Fitting a nanobody to the PRC barrel domain of RimM

How do you grip a surface where greasy side chains lie among polar loops? Covering hydrophobic groups is favorable, but burying a polar group costs energy unless it finds a new partner. That is the problem posed by our target, the PRC barrel domain of ribosome maturation factor RimM from Leptospira interrogans. Every structure and outcome here comes from computation, with nothing measured by experiment.

Here is the target: KNEFYITDLIGLQAIDESGKKLDWKLKDVQDNPAHPILVFVKENGEEILIPFLQVFVGDLDLEKNTIVLIQPEIWN

And here is the starting nanobody: QVQLQESGGGLVQAGGSLRLSCTTSGRTDSIVVDSWFRQAPGEEREFVGAISLSGSRTDYADSVKGRFTISRDNAKNTFYLQMNSLKTEDTAVYYCAALKRSLYVFSVITEYWGQGTQVTVSS

A model of the two together, with the target as the first chain:
Amino acid sequence: KNEFYITDLIGLQAIDESGKKLDWKLKDVQDNPAHPILVFVKENGEEILIPFLQVFVGDLDLEKNTIVLIQPEIWN
Amino acid sequence: QVQLQESGGGLVQAGGSLRLSCTTSGRTDSIVVDSWFRQAPGEEREFVGAISLSGSRTDYADSVKGRFTISRDNAKNTFYLQMNSLKTEDTAVYYCAALKRSLYVFSVITEYWGQGTQVTVSS
């Protein structure tokens, strides 16, 4: 129940804590010894790498196809 | 470059408390999070916890929740790990780290690490 597959995460729409859509979609999850790295892609093709930590990442909702990002402005 | 130095490690009895400090220099606006890790002999380095730059958000490994608290004093460029109710399993070299997002072409995350401080918890 608390388990998810990496392939289920690809394409998740990033939203902020208020539910506002960001123009970023999850492209990949990179393995890292300390923690996984989320790779988002912007509409212009640029990539944003965000450590998969609760200080940056909130709830995932596979039914709504969304992932919440916390203080996403620090990555611009 | 960002430089980090841990202090406050030592020997403590189980059930005791210890506070580690990480003093930083060379911080830039591109630093995004400060963290603590630890590594016991023969083990891989393990995440302990992280704190946002404002100090308003923290994240902890399950093994330390309720016992460890991360805080920061931005005026002193220092962040802390308060360790309470220590167990022998907490024995490790503790490292502080800062994560920097790169503004270069490949959008990389760069990790800066301290040299580590030994914490030994005796029974």
């Amino acid at each position: 129940k608390n388990e998810f597959y990496i392939t289920d995460l690809i394409g998740l729409q990033a939203i902020d804590e208020s539910g506002k859509k960001l123009d970023w979609k999850l492209k990949d999850v990179q393995d890292n010894p300390a923690h996984p790295i989320l790779v988002f892609v912007k509409e212009n093709g640029e990539e944003i790498l965000i450590p998969f930590l609760q200080v940056f990442v909130g709830d995932l909702d596979l039914e709504k196809n969304t992932i919440v990002l916390i203080q996403p402005e620090i990555w611009n | 470059q960002v430089q980090l130095q841990e202090s406050g490690g030592g020997l403590v009895q189980a059930g005791g408390s210890l506070r580690l400090s990480c003093t930083t220099s060379g911080r830039t606006d591109s630093i995004v999070v400060d963290s603590w890790f630890r590594q016991a002999p023969g083990e891989e380095r393990e995440f302990v916890g992280a704190i946002s730059l404002s100090g308003s958000r923290t994240d902890y490994a399950d093994s330390v929740k309720g016992r460890f608290t991360i805080s920061r004093d931005n005026a002193k460029n220092t962040f802390y790990l308060q360790m309470n109710s220590l167990k022998t399993e907490d024995t490790a070299v503790y490292y502080c780290a800062a994560l920097k997002r790169s503004l270069y072409v490949f959008s990389v995350i760069t990790e800066y690490w301290g040299q580590g401080t030994q914490v030994t918890v005796s029974s």

Numbering is sequential along each chain, not by an antibody scheme. I will flag target residues as such; all others are the binder's.

At the outset, Val32 and Val33 in CDR1 meet a hydrophobic patch around target Phe56. Framework residues Phe37 and Phe47 rest on target Ala34 and Leu53. In CDR2, Arg57 forms a salt bridge with target Glu17, while in CDR3, Leu99, Arg101 and Ile109 together cover target Leu49, Pro51, Ile74 and Trp75.

We begin with Tyr104Gly + Phe106Pro in CDR3, and predicted affinity increases. Neither position holds a steady contact before or after, but Ile109 now reaches target Ile37. Glycine permits unusual backbone angles and proline restricts them, so the pair may reshape the loop. This becomes our working design.

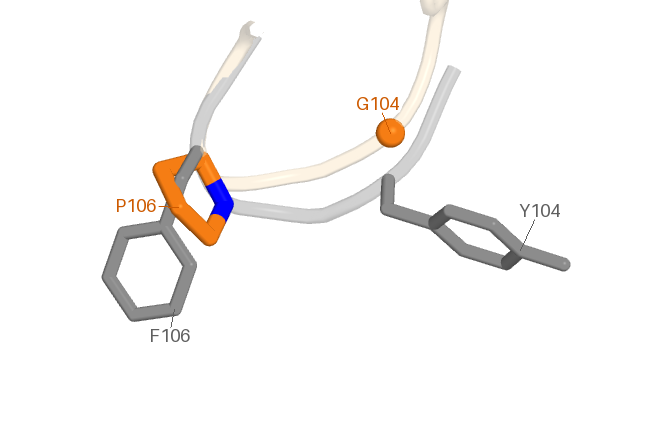
Tyr104Gly + Phe106Pro, with old side chains gray and new ones orange; target residues, blue in close-ups, are too distant to appear here. In every panel, a dashed line is a polar contact in that particular model; the text follows the consensus of the predictions, so the two can differ.

Next, Gly55Ser + Val105Ser + Glu111Asp is expected to enhance affinity greatly. In CDR3, Glu111 hydrogen-bonds to target His35; the shorter aspartate instead bonds to target Asn32 and the backbone of target Ala34, while Phe37 and Phe47 settle against that histidine. Ser55 only grazes target Gln71, and Ser105 has no steady partner. A closer fit to this target loop is plausible, though no swap is tested alone. All three carry forward.

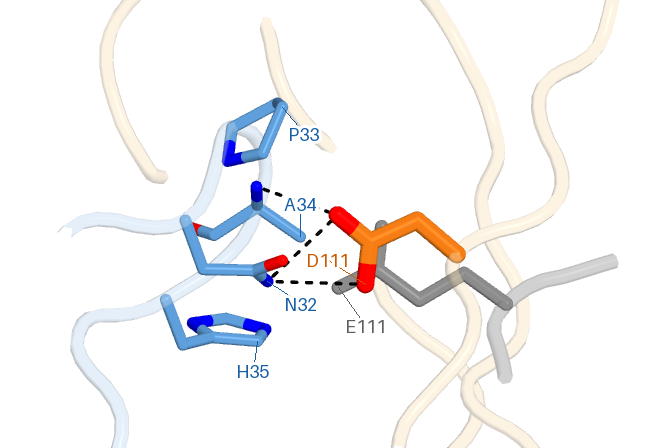
Glu111Asp beside target Asn32, Pro33, Ala34 and His35.

With Val32Leu + Ser107Asn, predicted affinity is essentially unchanged. Leucine keeps target Trp75 but trades target Phe56 for Pro51. Asn107 in CDR3 leans on target Leu49, while Ser54 loses a hydrogen bond to target Gln71. Gains and losses may cancel, and we keep the working design.

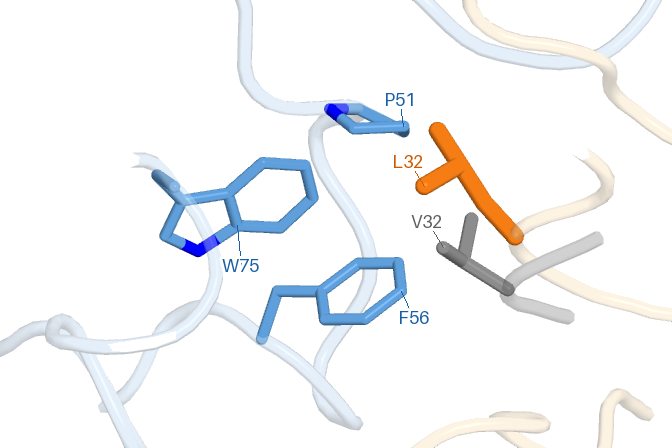
Val32Leu with target Pro51, Phe56 and Trp75.

Val32Tyr + Ser52Leu is expected to reduce affinity sharply. Tyrosine loses valine's hold on target Phe56 and Trp75, and position 52 in CDR2 moves from target Val55 to Ile74 as the binder shifts. Both side chains grow, perhaps beyond what the original arrangement can hold. Neither is kept.

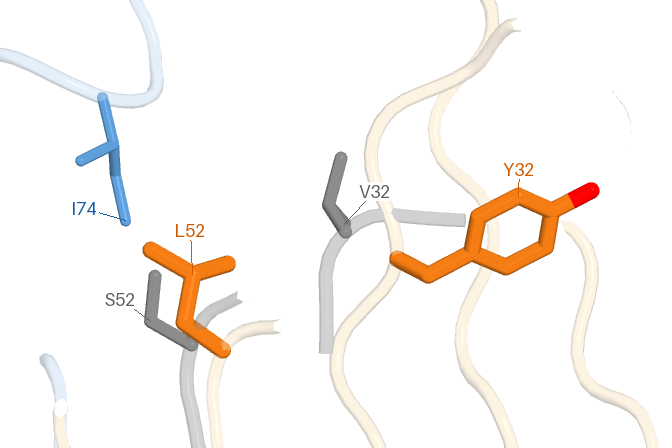
Val32Tyr + Ser52Leu near target Ile74, with the old binder laid onto the new pose.

For Val32Trp + Leu103Val, predicted affinity decreases. Tryptophan finds no steady contact where valine touches target Phe56 and Trp75, and shortening Leu103 in CDR3 removes its own contact with target Trp75. Ile31 picks up that ring, apparently without compensating, so we move on. A bigger hydrophobic side chain does not guarantee more packing.

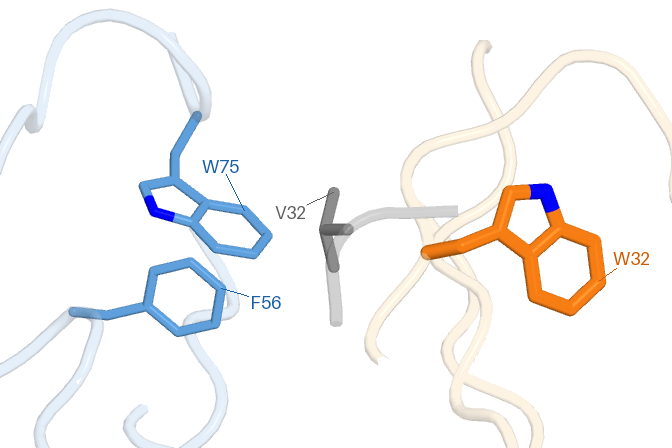
Val32Trp with target Phe56 and Trp75.

The candidate Asp59His + Arg101Gln is expected to hurt. Histidine in CDR2 adds a hydrogen bond to target Gln54, but glutamine, though still against target Trp75, loses arginine's bond to the backbone of target Ile74. Phe37 also leaves target Ala34 and His35. The losses seem to outweigh the gains, and the pair is dropped.

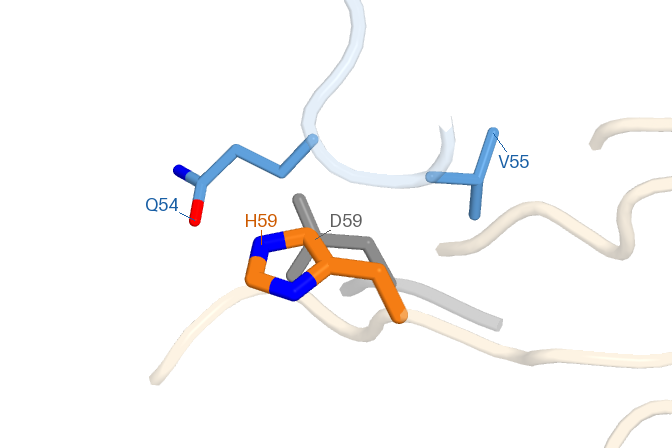
Asp59His beside target Gln54 and Val55.

Now take Val33Trp + Arg101Tyr + Ile109Met, where predicted affinity decreases steeply. In the working design, Val33 sits against target Leu53 and Phe56, and Ile109 against target Ile37 and Leu49. Replacing these compact, branched residues may spoil the fit, but the candidate yields no reliable complex to inspect. We discard it.

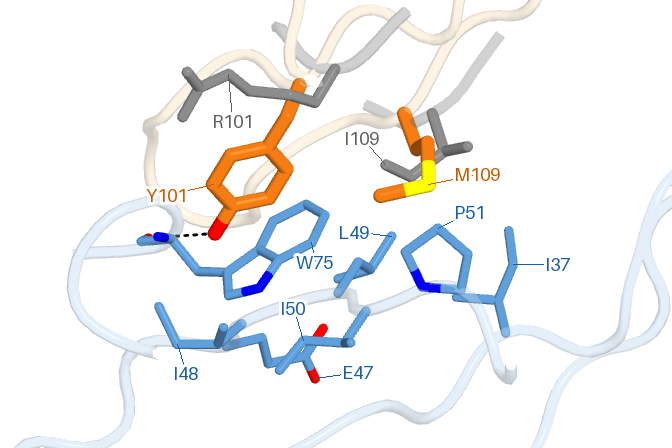
Arg101Tyr + Ile109Met with target residues including Ile37, Leu49, Pro51 and Trp75.

Ser35Gln + Arg57Met leaves predicted affinity about level. Methionine preserves arginine's packing on target Val55 and Ile70 but cannot form the salt bridge to target Glu17. Gln35 in CDR1 merely brushes the target, as serine does. The salt bridge may be dispensable, or new contacts, such as Ser107 bonding to the backbone of target Leu49, may offset it. The working design stands.

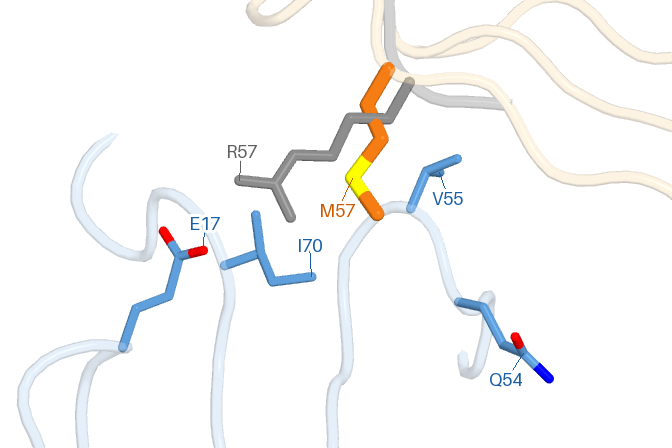
Arg57Met among target Glu17, Gln54, Val55 and Ile70.

Ser52Met + Ile109Phe is expected to hurt badly. Yet both residues touch more: methionine adds target Phe56 and Gln71, and phenylalanine adds target Pro51 and Trp75. Notice, though, that Val32 loses target Phe56 and Trp75. The larger side chains may gain their contacts by displacing a well-seated residue, and we keep neither.

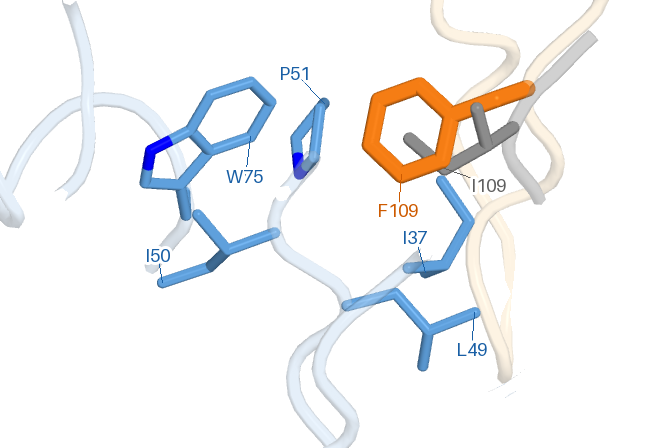
Ile109Phe with target Ile37, Leu49, Pro51 and Trp75.

With Ser35Thr + Asp59His, predicted affinity decreases. Threonine loses serine's faint touch on target His35, and histidine extends from target Gln54 to Val55 as well. The binder shifts, taking Val32 off target Phe56 and Val33 off target Leu53. We set this aside. Both candidates containing His59 have fared worse, though neither isolates it.

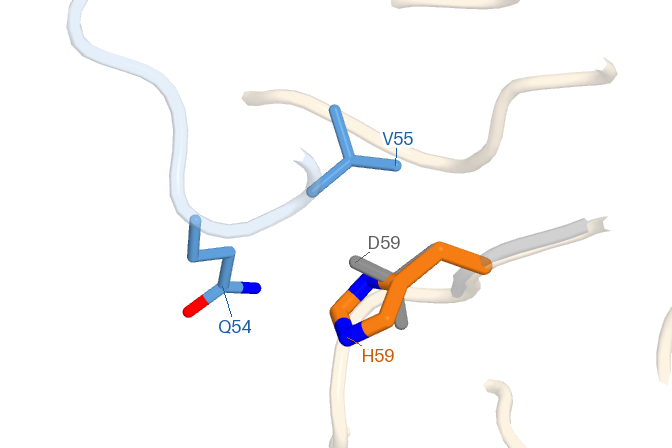
Asp59His near target Gln54 and Val55, with the old binder superimposed on the new pose.

Arg57Leu + Asp111Thr is expected to reduce affinity. Leucine retains target Val55 and Ile70 without the salt bridge, and threonine loses aspartate's hydrogen bonds to target Asn32 and Ala34. Since an earlier candidate tolerates losing that bridge, suspicion falls on position 111, although that is an inference. Both swaps are dropped.

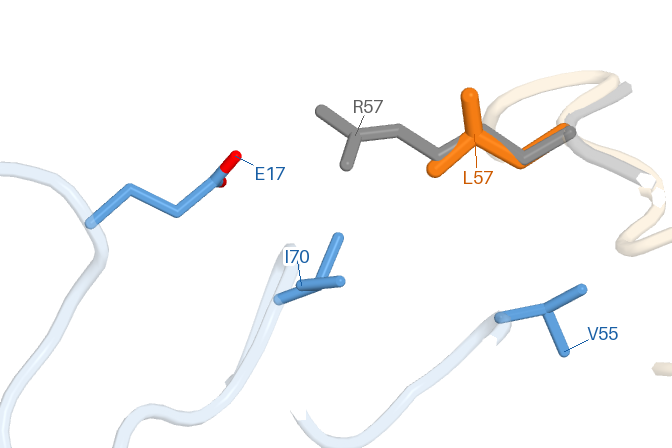
Arg57Leu with target Glu17, Val55 and Ile70.

Ser52Val + Ser55Gln, both in CDR2, is expected to reduce affinity greatly. Glutamine turns a glancing contact with target Gln71 into a hydrogen bond, and position 52 trades target Val55 for Phe56. But the whole binder moves, and Val32, Val33 and Phe37 each lose a partner. Even valine may be too bulky at 52, so both serines stay.

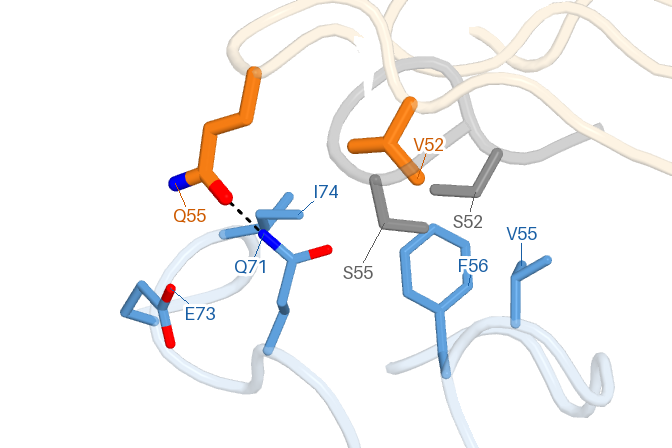
Ser52Val + Ser55Gln with target Val55, Phe56 and Gln71.

For Val108His + Asp111Phe, predicted affinity decreases. Position 108 in CDR3 has no steady contact either way. Phenylalanine spreads across target Asn32, Ala34, His35 and Ile37, but its ring cannot replace aspartate's hydrogen bonds. Covering polar groups without satisfying them may be the cost, and neither swap is kept.

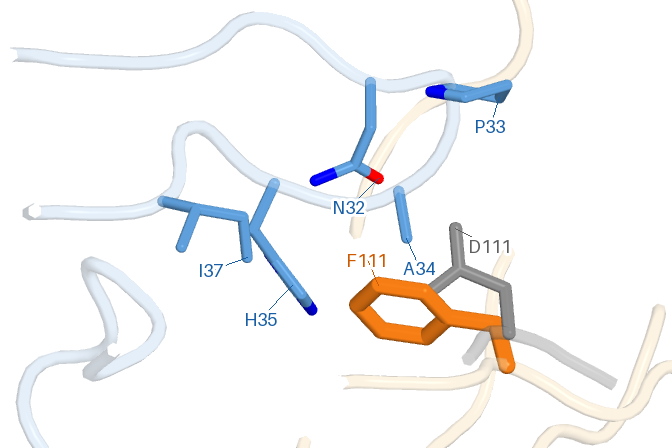
Asp111Phe beside target Asn32, Ala34, His35 and Ile37.

With Val33Met + Ser52Phe, predicted affinity decreases sharply. Two small residues that sit against target Leu53, Val55 and Phe56 grow at once. Crowding is a reasonable guess, but there is no trustworthy arrangement of the complex to confirm it. We return to the working design.

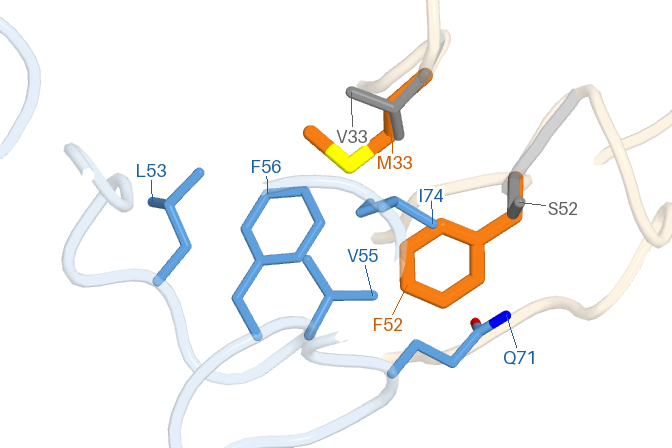
Val33Met + Ser52Phe near target Leu53, Val55 and Phe56, with the old binder overlaid on the new pose.

Ser35His + Leu103Tyr + Ile109Trp is expected to hurt severely. Rings replace a serine near target His35, a leucine on target Trp75 and an isoleucine on target Ile37 and Leu49. The added bulk may not fit, although the binder's placement is too uncertain to single out a cause. None carries forward.

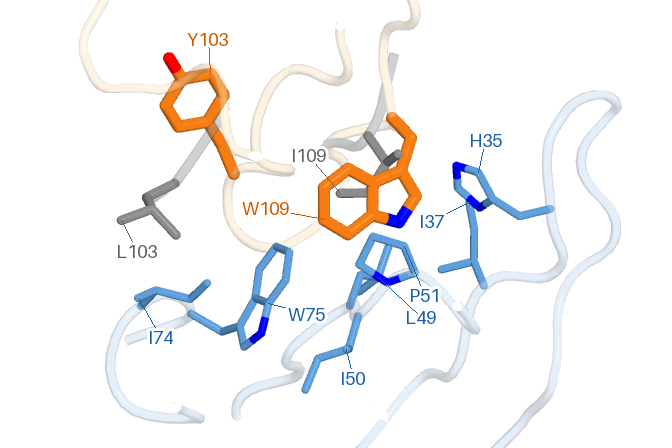
Leu103Tyr + Ile109Trp with target residues including Ile37, Leu49, Pro51 and Trp75.

Leu99Thr + Arg101Phe, in CDR3, is expected to help. Threonine only skims target His35 and Pro51, where leucine packs. Phenylalanine stays on target Trp75 but gives up arginine's bond to the backbone of target Ile74. Elsewhere, Leu103 gains target Asn76, and Asp111 loses its backbone bond to target Ala34. The contacts alone do not explain the gain; perhaps an aromatic ring suits that tryptophan. This pair joins the working design.

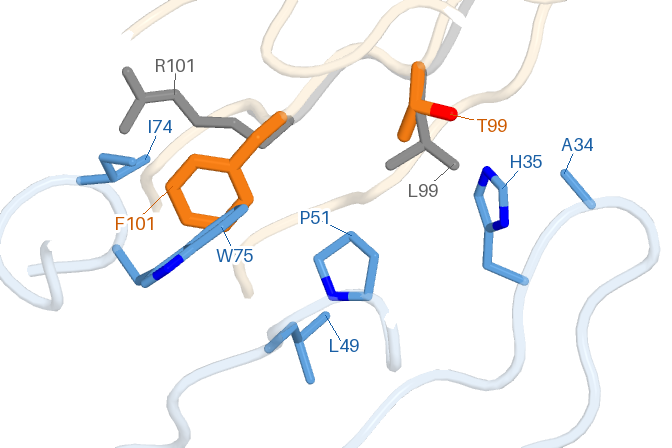
Leu99Thr + Arg101Phe among target His35, Pro51, Ile74 and Trp75.

For Ser56Gly + Leu103Asn, predicted affinity holds roughly steady. Position 56 in CDR2 has no lasting partner either way. Asparagine replaces leucine's packing on target Asn76 with a hydrogen bond to its backbone, while Arg57 slips off target Val55. It looks like an even exchange, and we do not adopt it.

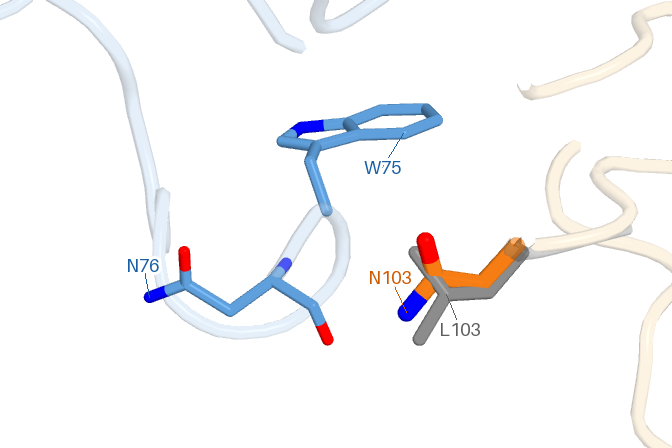
Leu103Asn beside target Trp75 and Asn76.

The CDR2 candidate Ser52Trp + Ser54Asn + Thr58Met is expected to reduce affinity drastically. Beforehand, Ser52 rests on target Val55, Thr58 lies just within reach of it, and Ser54 bonds to target Gln71. Afterward, no dependable complex emerges, and we drop all three. Every enlargement of Ser52 has accompanied a large predicted loss, suggesting a tight space, though other swaps always come along.

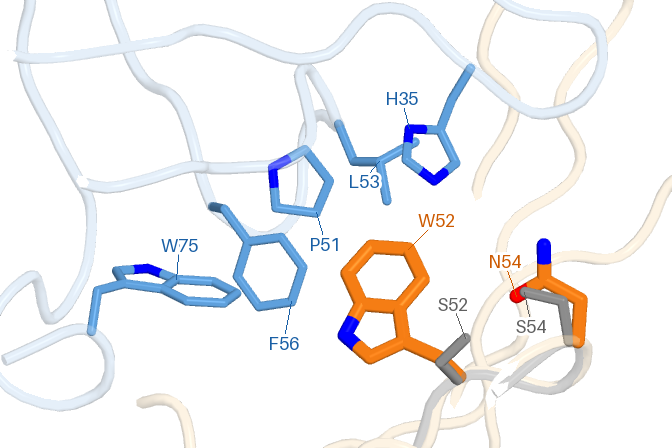
Ser52Trp + Ser54Asn near target Leu53, Phe56 and Trp75, with the old binder laid over the new pose.

With Phe101Pro + Val108Met, predicted affinity decreases. Proline scarcely reaches target Trp75, which phenylalanine covers, and position 108 only brushes target Leu49 either way. Ser35 and Ser54 also lose their hydrogen bonds to target His35 and Gln71. Lost ring packing or a constrained backbone could be responsible, and the pair is set aside.

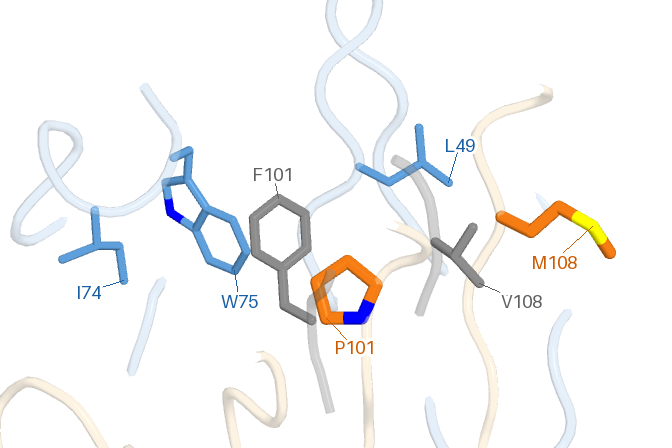
Phe101Pro + Val108Met with target Leu49, Ile74 and Trp75.

The best design overall therefore carries Gly55Ser + Leu99Thr + Arg101Phe + Tyr104Gly + Val105Ser + Phe106Pro + Glu111Asp. Its predicted affinity is far above that of the starting nanobody, with moderate confidence in the modelled interface.

Here is its sequence: QVQLQESGGGLVQAGGSLRLSCTTSGRTDSIVVDSWFRQAPGEEREFVGAISLSSSRTDYADSVKGRFTISRDNAKNTFYLQMNSLKTEDTAVYYCAATKFSLGSPSVITDYWGQGTQVTVSS

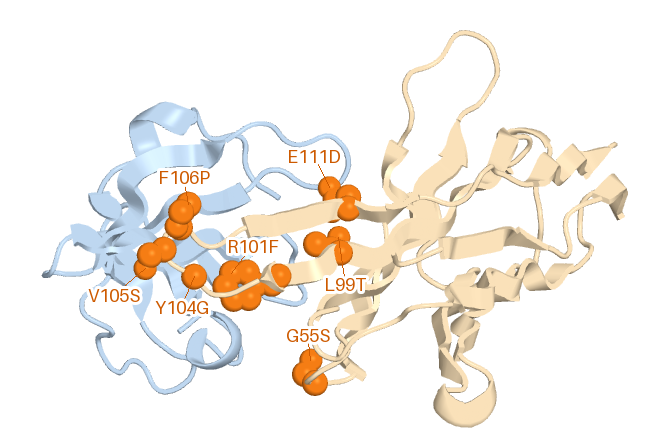
The final complex, with the target pale blue, the binder pale orange and side chains that differ from the start as orange spheres.

So what does this target want? The predictions favor compact, branched hydrophobic residues at the center: Val32 and Val33 around target Phe56, and Ile109 on target Ile37, Leu49 and Pro51. They favor Phe101 against target Trp75, tested together with Thr99, while framework Phe37 and Phe47 cover target Ala34, His35 and Leu53. At the polar loops they favor short hydrogen-bonding side chains, with Asp111 meeting target Asn32, Ser35 meeting target His35 and Ser54 meeting target Gln71. Gly104 and Pro106 may help by shaping CDR3, and Arg57's salt bridge appears negotiable.

The same predictions argue against enlarging Ser52, placing large rings at 32, 33 or 109, putting histidine at 59, or giving up the carboxylate at 111. Since the swaps come in groups, each of these is an inference. Together they favor side chains that fit the available space and pair with the target's polar groups over those that simply touch more surface.